# Designing a nanobody against an actinomycete deaminase

The surface our binder covers on this deaminase from Actinomycetes is made of loops and short helical stretches, where acidic side chains lie among hydrophobic ones. The binder is a nanobody of 118 residues.

Target sequence: MTQVVVNMTVSLDGFTAGRNVGVTSPLGEGAERLHDWITHTEGSDSPNADGQAVQEMFATTGAFVMGRRTFDVGIDLWGDDGAFGVPCFVVTHRARGRLTKGPTTFTFVTDGVDQAVRQARTVADGKNVCVMGGANIAQQCLRAGLVDQLRIQLAPILIGAGSRLFDHPDLTRLDLERTGVVNGPIATHLAFRLVRPQDR

Starting nanobody: QVKLEESGGGLVQAGGSLRLSCAASGRGFRRLNSGWFRQTPGKERELVAAIFAKGGSTHYADSVKGRFTISRDNAKSTVYLQMNSLKPEDTAVYYCAAWDRYGTRDYWGPGTQVTVSS

Computed backbone of the complex, before any changes:
């Protein structure tokens, strides 16, 4: 069953990015160490728990949804095959033609997160839809009731300023059930499902 | 961890050539993408050239296409930037970088100055 998963790393003080995100500062100022927990697990026979989390995310994802800034800072770093190998949907206000990078496609969606998630579901081939950064797109998906699971990597850093993962008052209405906690050597991996009214 | 150190920077006349080298140490460099960024005072660091671990494909900024060539020797864990037909606008600190497939984990050298006199 296809599920919509928000999967994001957050600092202890709640930030997913620092200030002034750009191509040469993809995580933003002050957040340079946010993704230190990610290790080189591609092709590893025995990844630690941090590496296993990365491998699981990619193995279970059939389509990605991301914000325009995430696309803009990453596209030149992802290479000729687009890195992800599955369809990607970029939420944006500015139309752009579909971009194909070998097995990866980037479709630019201008009519909101609901449409991006709906399109991603149709091509996920029984795997999950992963909602990536930034925080704005993740929050829009959460507020719209589109998300089934929340996967958080809690990094042991404090950033102090930037983009908070959760800073909208409407998010206080969300009801979460913890479904897992895994200790990695650097990150603490938290999993939650979003409890829907009909599941109560 | 991967550690990167650049060499080969210096002063060169416009129209000249220079070759930058980036020595990598530490495990896992072979699986990383790598490349060169540059920064001039008052401007943001920009990608100059990249060489990707999978397939060995390359990417260049428009401002350097046809003049710069990136290459990589995995046996020596070294990335090179051959810079030809240099212009004063190429004056910058050049940084070697390496990053995972998805650009979520990255490593940077301390940088090397390239100065192109007119």
């Amino acid at each position: 069953m296809t599920q919509v998963v928000v999967n994001m790393t957050v600092s202890l003080d709640g930030f997913t990015a620092g200030r002034n995100v750009g191509v040469t500062s993809p995580l933003g100022e002050g957040a340079e160490r946010l993704h230190d927990w990610i290790t080189h697990t591609e092709g590893s026979d025995s990844p630690n728990a941090d590496g296993q989390a990365v491998q699981e995310m990619f193995a279970t994802t059939g389509a990605f949804v991301m914000g325009r800034r995430t696309f803009d800072v990453g596209i030149d770093l992802w290479g000729d095959d687009g890195a992800f190998g599955v369809p990607c949907f970029v939420v944006t206000h500015r139309a752009r033609g579909r971009l194909t990078k070998g097995p990866t496609t980037f479709t630019f969606v201008t009519d909101g997160v609901d449409q991006a998630v709906r399109q991603a579901r149709t091509v996920a081939d029984g795997k999950n839809v992963c909602v990536m950064g930034g925080a704005n797109i993740a929050q829009q998906c959460l507020r719209a009731g589109l998300v089934d699971q929340l996967r958080i990597q809690l990094a042991p850093i404090l950033i102090g300023a930037g983009s908070r993962l959760f800073d909208h008052p409407d998010l206080t209405r969300l009801d979460l059930e913890r479904t897992g906690v895994v200790n990695g050597p650097i990150a603490t991996h938290l999993a939650f499902r979003l409890v829907r009214p009909q599941d109560r | 961890q991967v550690k990167l150190e650049e060499s080969g920077g210096g002063l060169v006349q416009a129209g000249g050539s220079l070759r930058l080298s980036c020595a990598a140490s530490g495990r896992g460099f072979r699986r990383l993408n790598s490349g060169w960024f540059r920064q001039t005072p008052g401007k943001e660091r920009e990608l100059v050239a990249a060489i990707f671990a999978k397939g060995g494909s390359t990417h260049y900024a428009d401002s350097v296409k046809g003049r710069f060539t990136i290459s990589r020797d995995n046996a020596k864990s070294t990335v090179y930037l051959q810079m030809n037909s240099l212009k004063p606008e190429d004056t910058a600190v050049y940084y070697c970088a390496a990053w995972d497939r998805y650009g979520t984990r990255d490593y940077w050298g301390p940088g090397t100055q390239v100065t192109v006199s007119s």

Numbering runs sequentially along each chain, without an antibody scheme. All structures and binding effects here come from computation, not experiment. Each step mutates the working design, the best nanobody so far, and is judged against it. Mutated positions belong to the binder, and the residues they touch belong to the target unless stated otherwise.

## Step 1: R31K/L32T/Y102R

In CDR1, R31 hydrogen-bonds to the E42 backbone and rests on G43, while L32 has no stable partner. In CDR3, Y102 lies against F58, A83 and F84, and its backbone bonds to W78.

R31K/L32T/Y102R is likely very detrimental to binding and is dropped. K31 loses the E42 bond, and T32 stays unengaged. R102 keeps the tyrosine's contacts and adds a bond to the A83 backbone, but a charge among hydrophobic groups may be costly. We cannot apportion the loss.

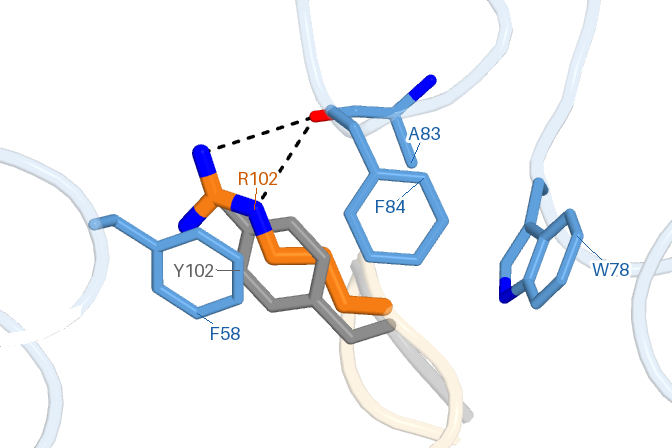
Y102R with target F58, W78, A83 and F84, showing the old side chain in gray, the new one in orange and target residues in blue. Only one of the repeated predictions is pictured each time, with dashes for its possible hydrogen bonds; the text goes by what most predictions agree on, which may be fewer bonds.

## Step 2: Y107L

Y107, in CDR3, makes no lasting contact with the target.

Y107L likely disfavors complex formation, so tyrosine stays. Leucine makes no lasting contact either, which leaves the result unexplained by the interface.

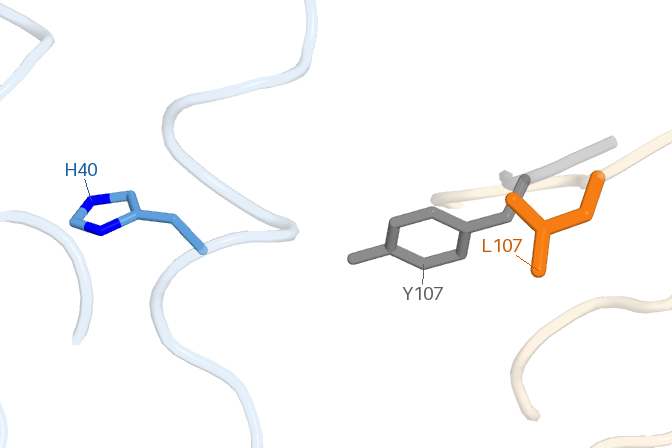
Y107L near target H40.

## Step 3: D100N/Y102F

D100, in CDR3, only grazes I38 and H40. Y102 occupies the F58/A83/F84 patch.

Relative to the working design, D100N/Y102F seems to favor complex formation, and both mutations are kept. N100 meets T39 and hydrogen-bonds to E42, while F102 retains the tyrosine's contacts. The pose shifts, bringing binder framework residues F37 and W108 onto V23 and T24, respectively. Removing a negative charge near E42 or a hydroxyl from a hydrophobic patch could each help.

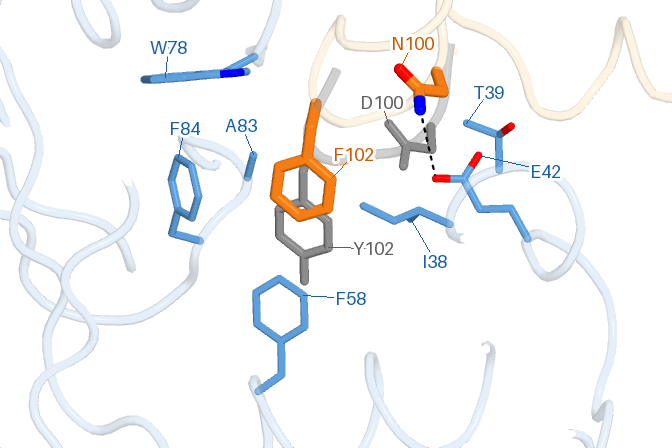
D100N/Y102F with target T39, E42, F58, A83 and F84.

## Step 4: F52L

F52, in CDR2, lies over L77 and G79.

Per the model, F52L probably lowers affinity sharply, and it is rejected. No reliable pose emerges, so we have no new contacts to read. Glycine leaves the backbone exposed, and a flat ring may cover that surface better than a branched chain can.

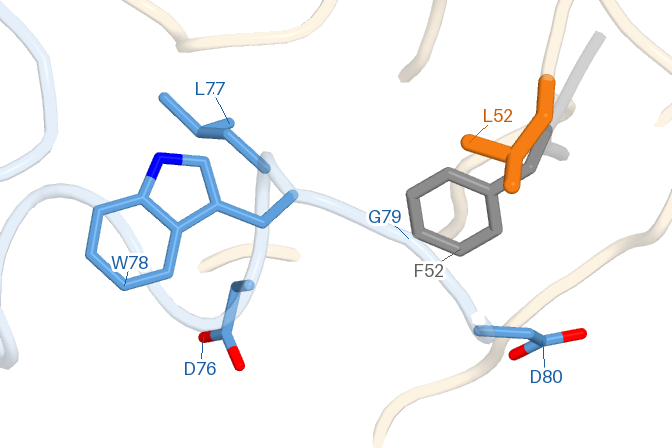
F52L beside target L77 and G79.

## Step 5: R101F/R105W

In CDR3, R101 forms a salt bridge with D81, touches A83 and bonds to its backbone. R105 pairs with D36, bonds to the E32 backbone and touches T39.

R101F/R105W is likely detrimental to binding and is set aside. F101 meets F58 and A83, with a backbone bond to E42. W105 bonds to D36 and stays on T39. Both salt bridges vanish, a plausible cost on an acidic surface, though neighboring contacts also change: binder F102 leaves A83 and gains I38.

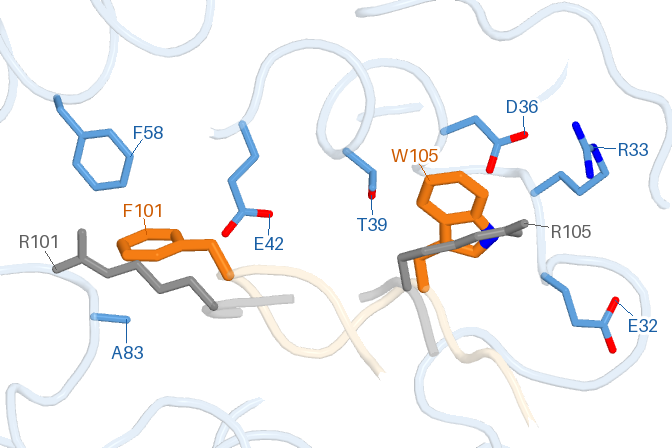
R101F/R105W with target E32, D36, T39, E42, F58 and A83.

## Step 6: D106L

D106, in CDR3, sits at the fringe of T24 and P26.

D106L likely favors complex formation and joins the working design. Leucine settles against P26, although binder N100 loses its bond to E42. A proline ring offers nonpolar surface, which presumably suits leucine better than a carboxylate that prefers water.

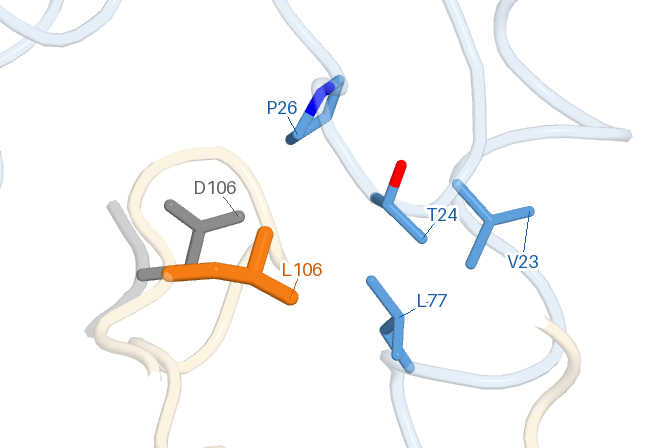
D106L beside target T24 and P26.

## Step 7: S57W/F102Y/R105H

S57, in CDR2, touches and hydrogen-bonds to D80. F102 fills its hydrophobic patch, and R105 here only brushes E32, D36 and T39.

S57W/F102Y/R105H seems to disfavor complex formation, so we discard it. W57 touches D80 without the bond, Y102 loses F84, and H105 merely skims E32. Any of these could contribute.

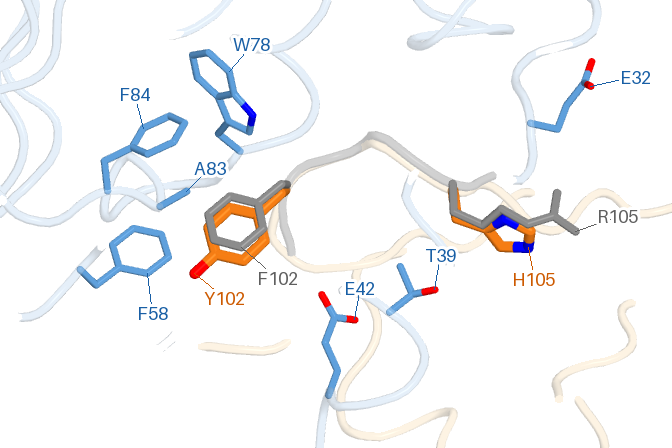
F102Y/R105H with target E32, T39, F58, A83 and F84.

## Step 8: S34T

S34, in CDR1, has no consistent target partner.

Per the model, S34T probably does not alter affinity, and serine stays. Threonine finds no partner either, so its extra methyl group appears to matter little.

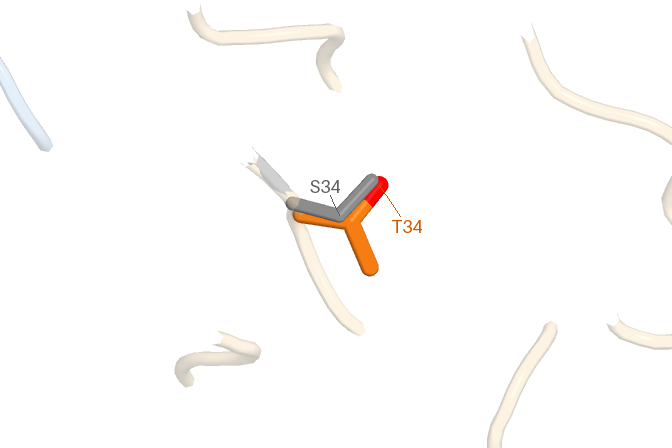
S34T, with no target residue close enough to draw.

## Step 9: F52T/R101Y/F102M

F52 covers L77 and G79, R101 holds A83, and F102 contacts F58, A83 and F84.

F52T/R101Y/F102M is likely detrimental to binding and goes no further. T52 reaches only G79, and M102 keeps just F84 and the backbone bond to W78. Y101 touches A83 and bonds to D81, while binder K54 loses its salt bridge to D81. The reduced packing at 52 and 102 may outweigh the new bonds.

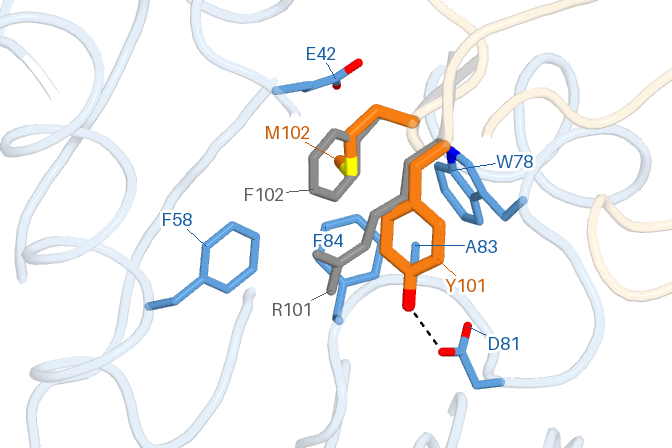
R101Y/F102M with target F58, W78, D81, A83 and F84.

## Step 10: L32Y/R101K

L32 has no regular target contact. R101 touches A83 and bonds to its backbone.

L32Y/R101K likely leaves complex formation unaffected and is not adopted. Y32 remains unengaged, and K101 reproduces both interactions with A83, suggesting that either long, basic side chain can serve.

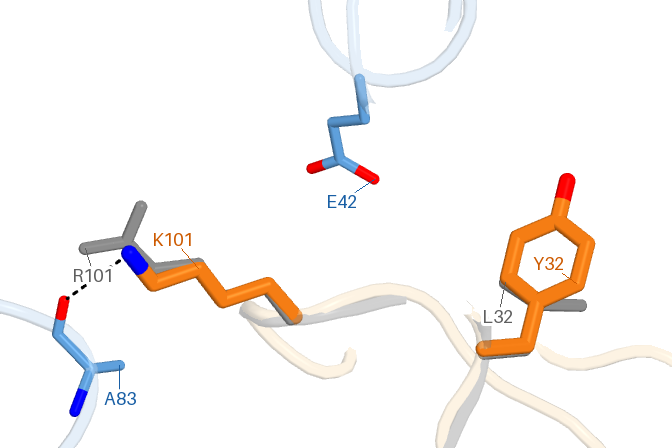
L32Y/R101K with target E42 and A83.

## Step 11: T104S/R105I

T104, in CDR3, nestles against L27 and H35. R105 lies loosely by E32, D36 and T39.

T104S/R105I seems to disfavor complex formation and is dropped. S104 hardly reaches H35, I105 meets T24 and L77, and binder L106 leaves P26. Despite new contacts elsewhere, losing the threonine methyl or rearranging the loop may be costly.

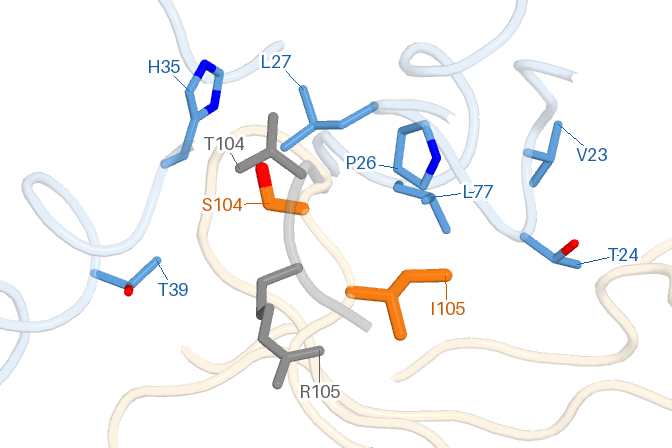
T104S/R105I with target T24, P26, L27, H35 and L77.

## Step 12: R31K/F52W/N100L

R31 rests on G43, F52 on L77 and G79, and N100 on T39.

Per the model, R31K/F52W/N100L probably lowers affinity, so none is retained. Yet K31 adds a bond to the G43 backbone, W52 adds W78 and a bond to the L77 backbone, and L100 adds E42. Binder L47 does lose D76, but the contacts offer no clear explanation. More contacts need not mean a better fit.

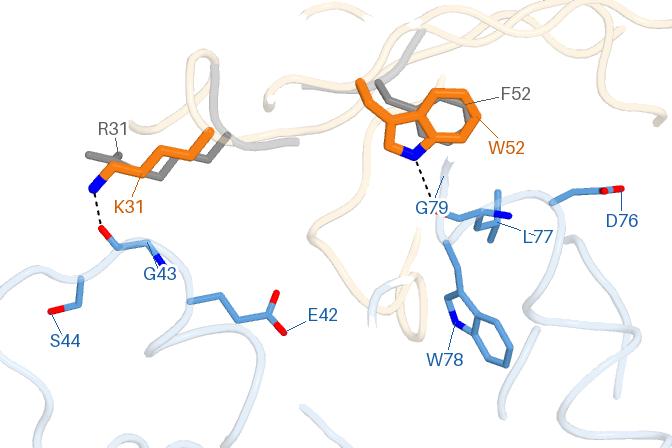
R31K/F52W with target G43, L77, W78 and G79.

## Step 13: S34T/F52Y/G103A

S34 is unengaged, and F52 covers L77 and G79. G103, in CDR3, only brushes P26, L77 and W78.

S34T/F52Y/G103A is likely beneficial for binding and becomes the working design. Y52 keeps the ring's contacts and bonds to the D76 backbone, while A103 meets L77. Binder N33 gains a bond to the L77 backbone, and binder H59 reaches D76. T34 still has no partner and appeared neutral alone, so the gain probably comes from 52, 103 or both.

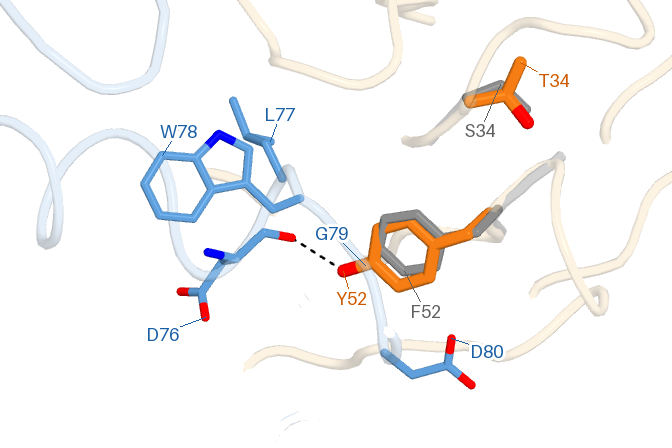
S34T/F52Y with target D76, L77 and G79.

## Step 14: Y52D

Y52 covers L77 and G79 and bonds to the D76 backbone.

Y52D likely disfavors complex formation, and tyrosine stays. Aspartate gives up those contacts and only grazes D80, while binder K54 loses its bridge to D81. The missing ring is the likely cause, perhaps compounded by repulsion from the acidic loop.

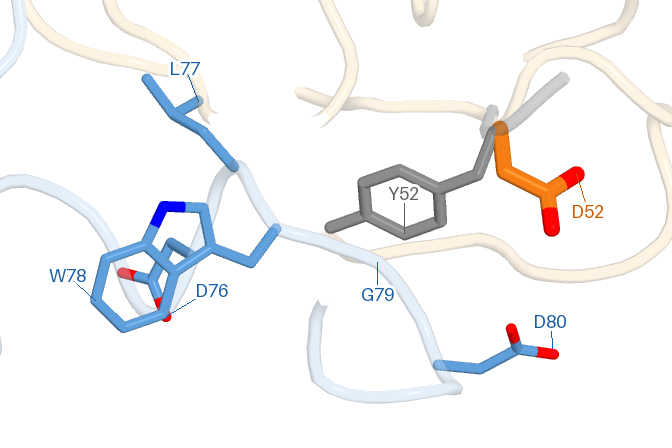
Y52D with target D76, L77, G79 and D80.

## Step 15: Y52S/H59K/N100D

Y52 spans D76, L77 and G79. H59, in CDR2, touches D76, and N100 touches T39.

Y52S/H59K/N100D seems to disfavor complex formation and is rejected. K59 gains a salt bridge to D76 and D100 stays on T39, but S52 scarcely reaches D80. Binder R31 leaves G43, and binder K54 loses its bridge. The result fits a need for the ring at 52 without isolating it.

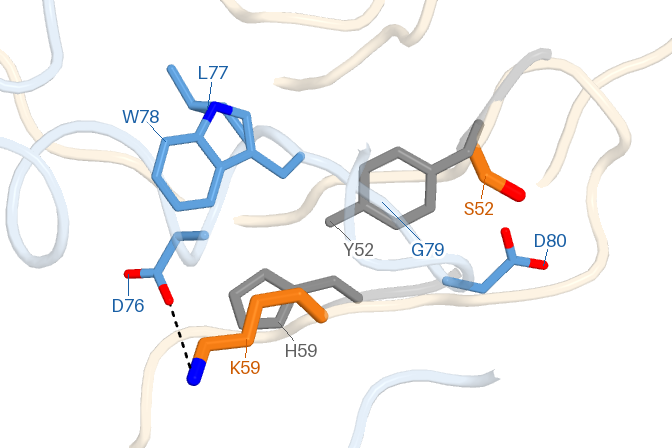
Y52S/H59K with target D76, L77, G79 and D80.

## Step 16: Y52T/R105Y

Y52 lies along the same stretch, while R105 touches E32 and forms a salt bridge with D36.

Per the model, Y52T/R105Y probably lowers affinity, and the working design stands. T52 only skims G79. Y105 trades the arginine's partners for T39 and a bond to E42, and binder K54 and N100 lose D81 and T39, respectively. Losing either the ring or the charge could be responsible.

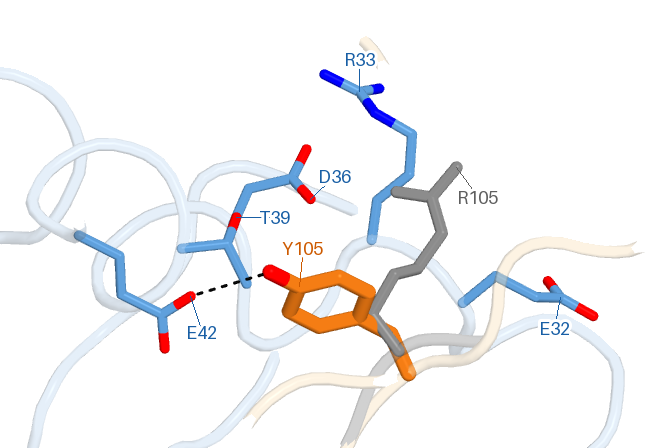
R105Y with target E32, D36, T39 and E42.

## Step 17: K54S/R101K

K54, in CDR2, and R101 both form salt bridges with D81 in the working design. R101 also touches A83 and bonds to its backbone.

K54S/R101K is likely neutral for binding and is not carried forward. S54 barely reaches D80 and D81, and K101 retains only its packing against A83. The D81 bridges therefore seem dispensable, perhaps because water competes for these charges.

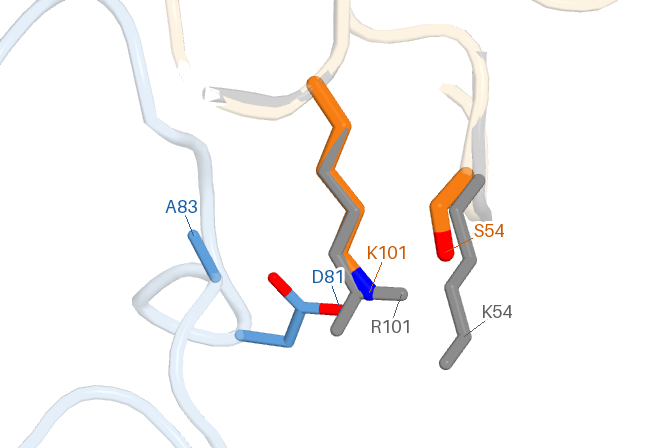
K54S/R101K with target D81 and A83.

## The resulting design

The best design carries S34T/F52Y/D100N/Y102F/G103A/D106L. It is predicted to bind far better than the starting nanobody, with a confidently modelled interface.

Final nanobody: QVKLEESGGGLVQAGGSLRLSCAASGRGFRRLNTGWFRQTPGKERELVAAIYAKGGSTHYADSVKGRFTISRDNAKSTVYLQMNSLKPEDTAVYYCAAWNRFATRLYWGPGTQVTVSS

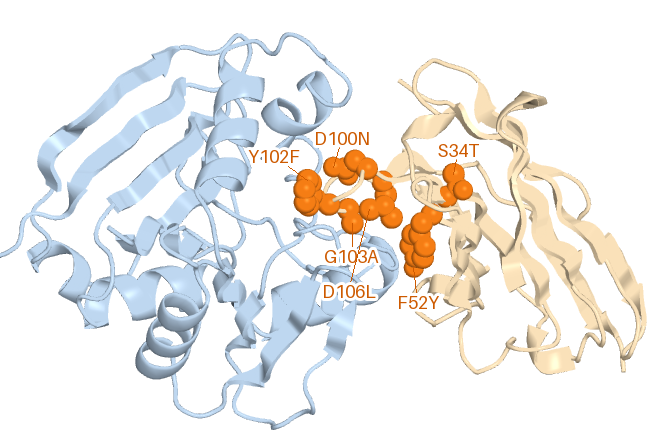
The whole final complex, with the target in pale blue, the binder in pale orange and side chains that differ from the start as orange spheres.

## What this target wants

The predictions favor a binder that closely covers the target's D76–G79 stretch. Binder position 52 appears to need a flat ring, phenylalanine or tyrosine, with tyrosine also reaching the D76 backbone. Binder N33, W99 and A103 gather around L77, although their individual contributions are untested.

In CDR3, the favored design places phenylalanine at 102 against target F58, A83 and F84, threonine at 104 against L27 and H35, and neutral asparagine at 100 beside T39. These preferences come from combined mutations. Leucine at 106, against target P26, is supported on its own.

Charge appears to matter unevenly. Binder position 101 accepts arginine or lysine, and the bridges to target D81 seem optional. Arginine at 105, near target E32 and D36, is worth keeping, since every variant replacing it is predicted to bind less well, though always alongside other mutations.

The predictions argue against leucine or small polar residues at 52, aspartate at 106 and leucine in place of Y107, and more tentatively against arginine or methionine at 102.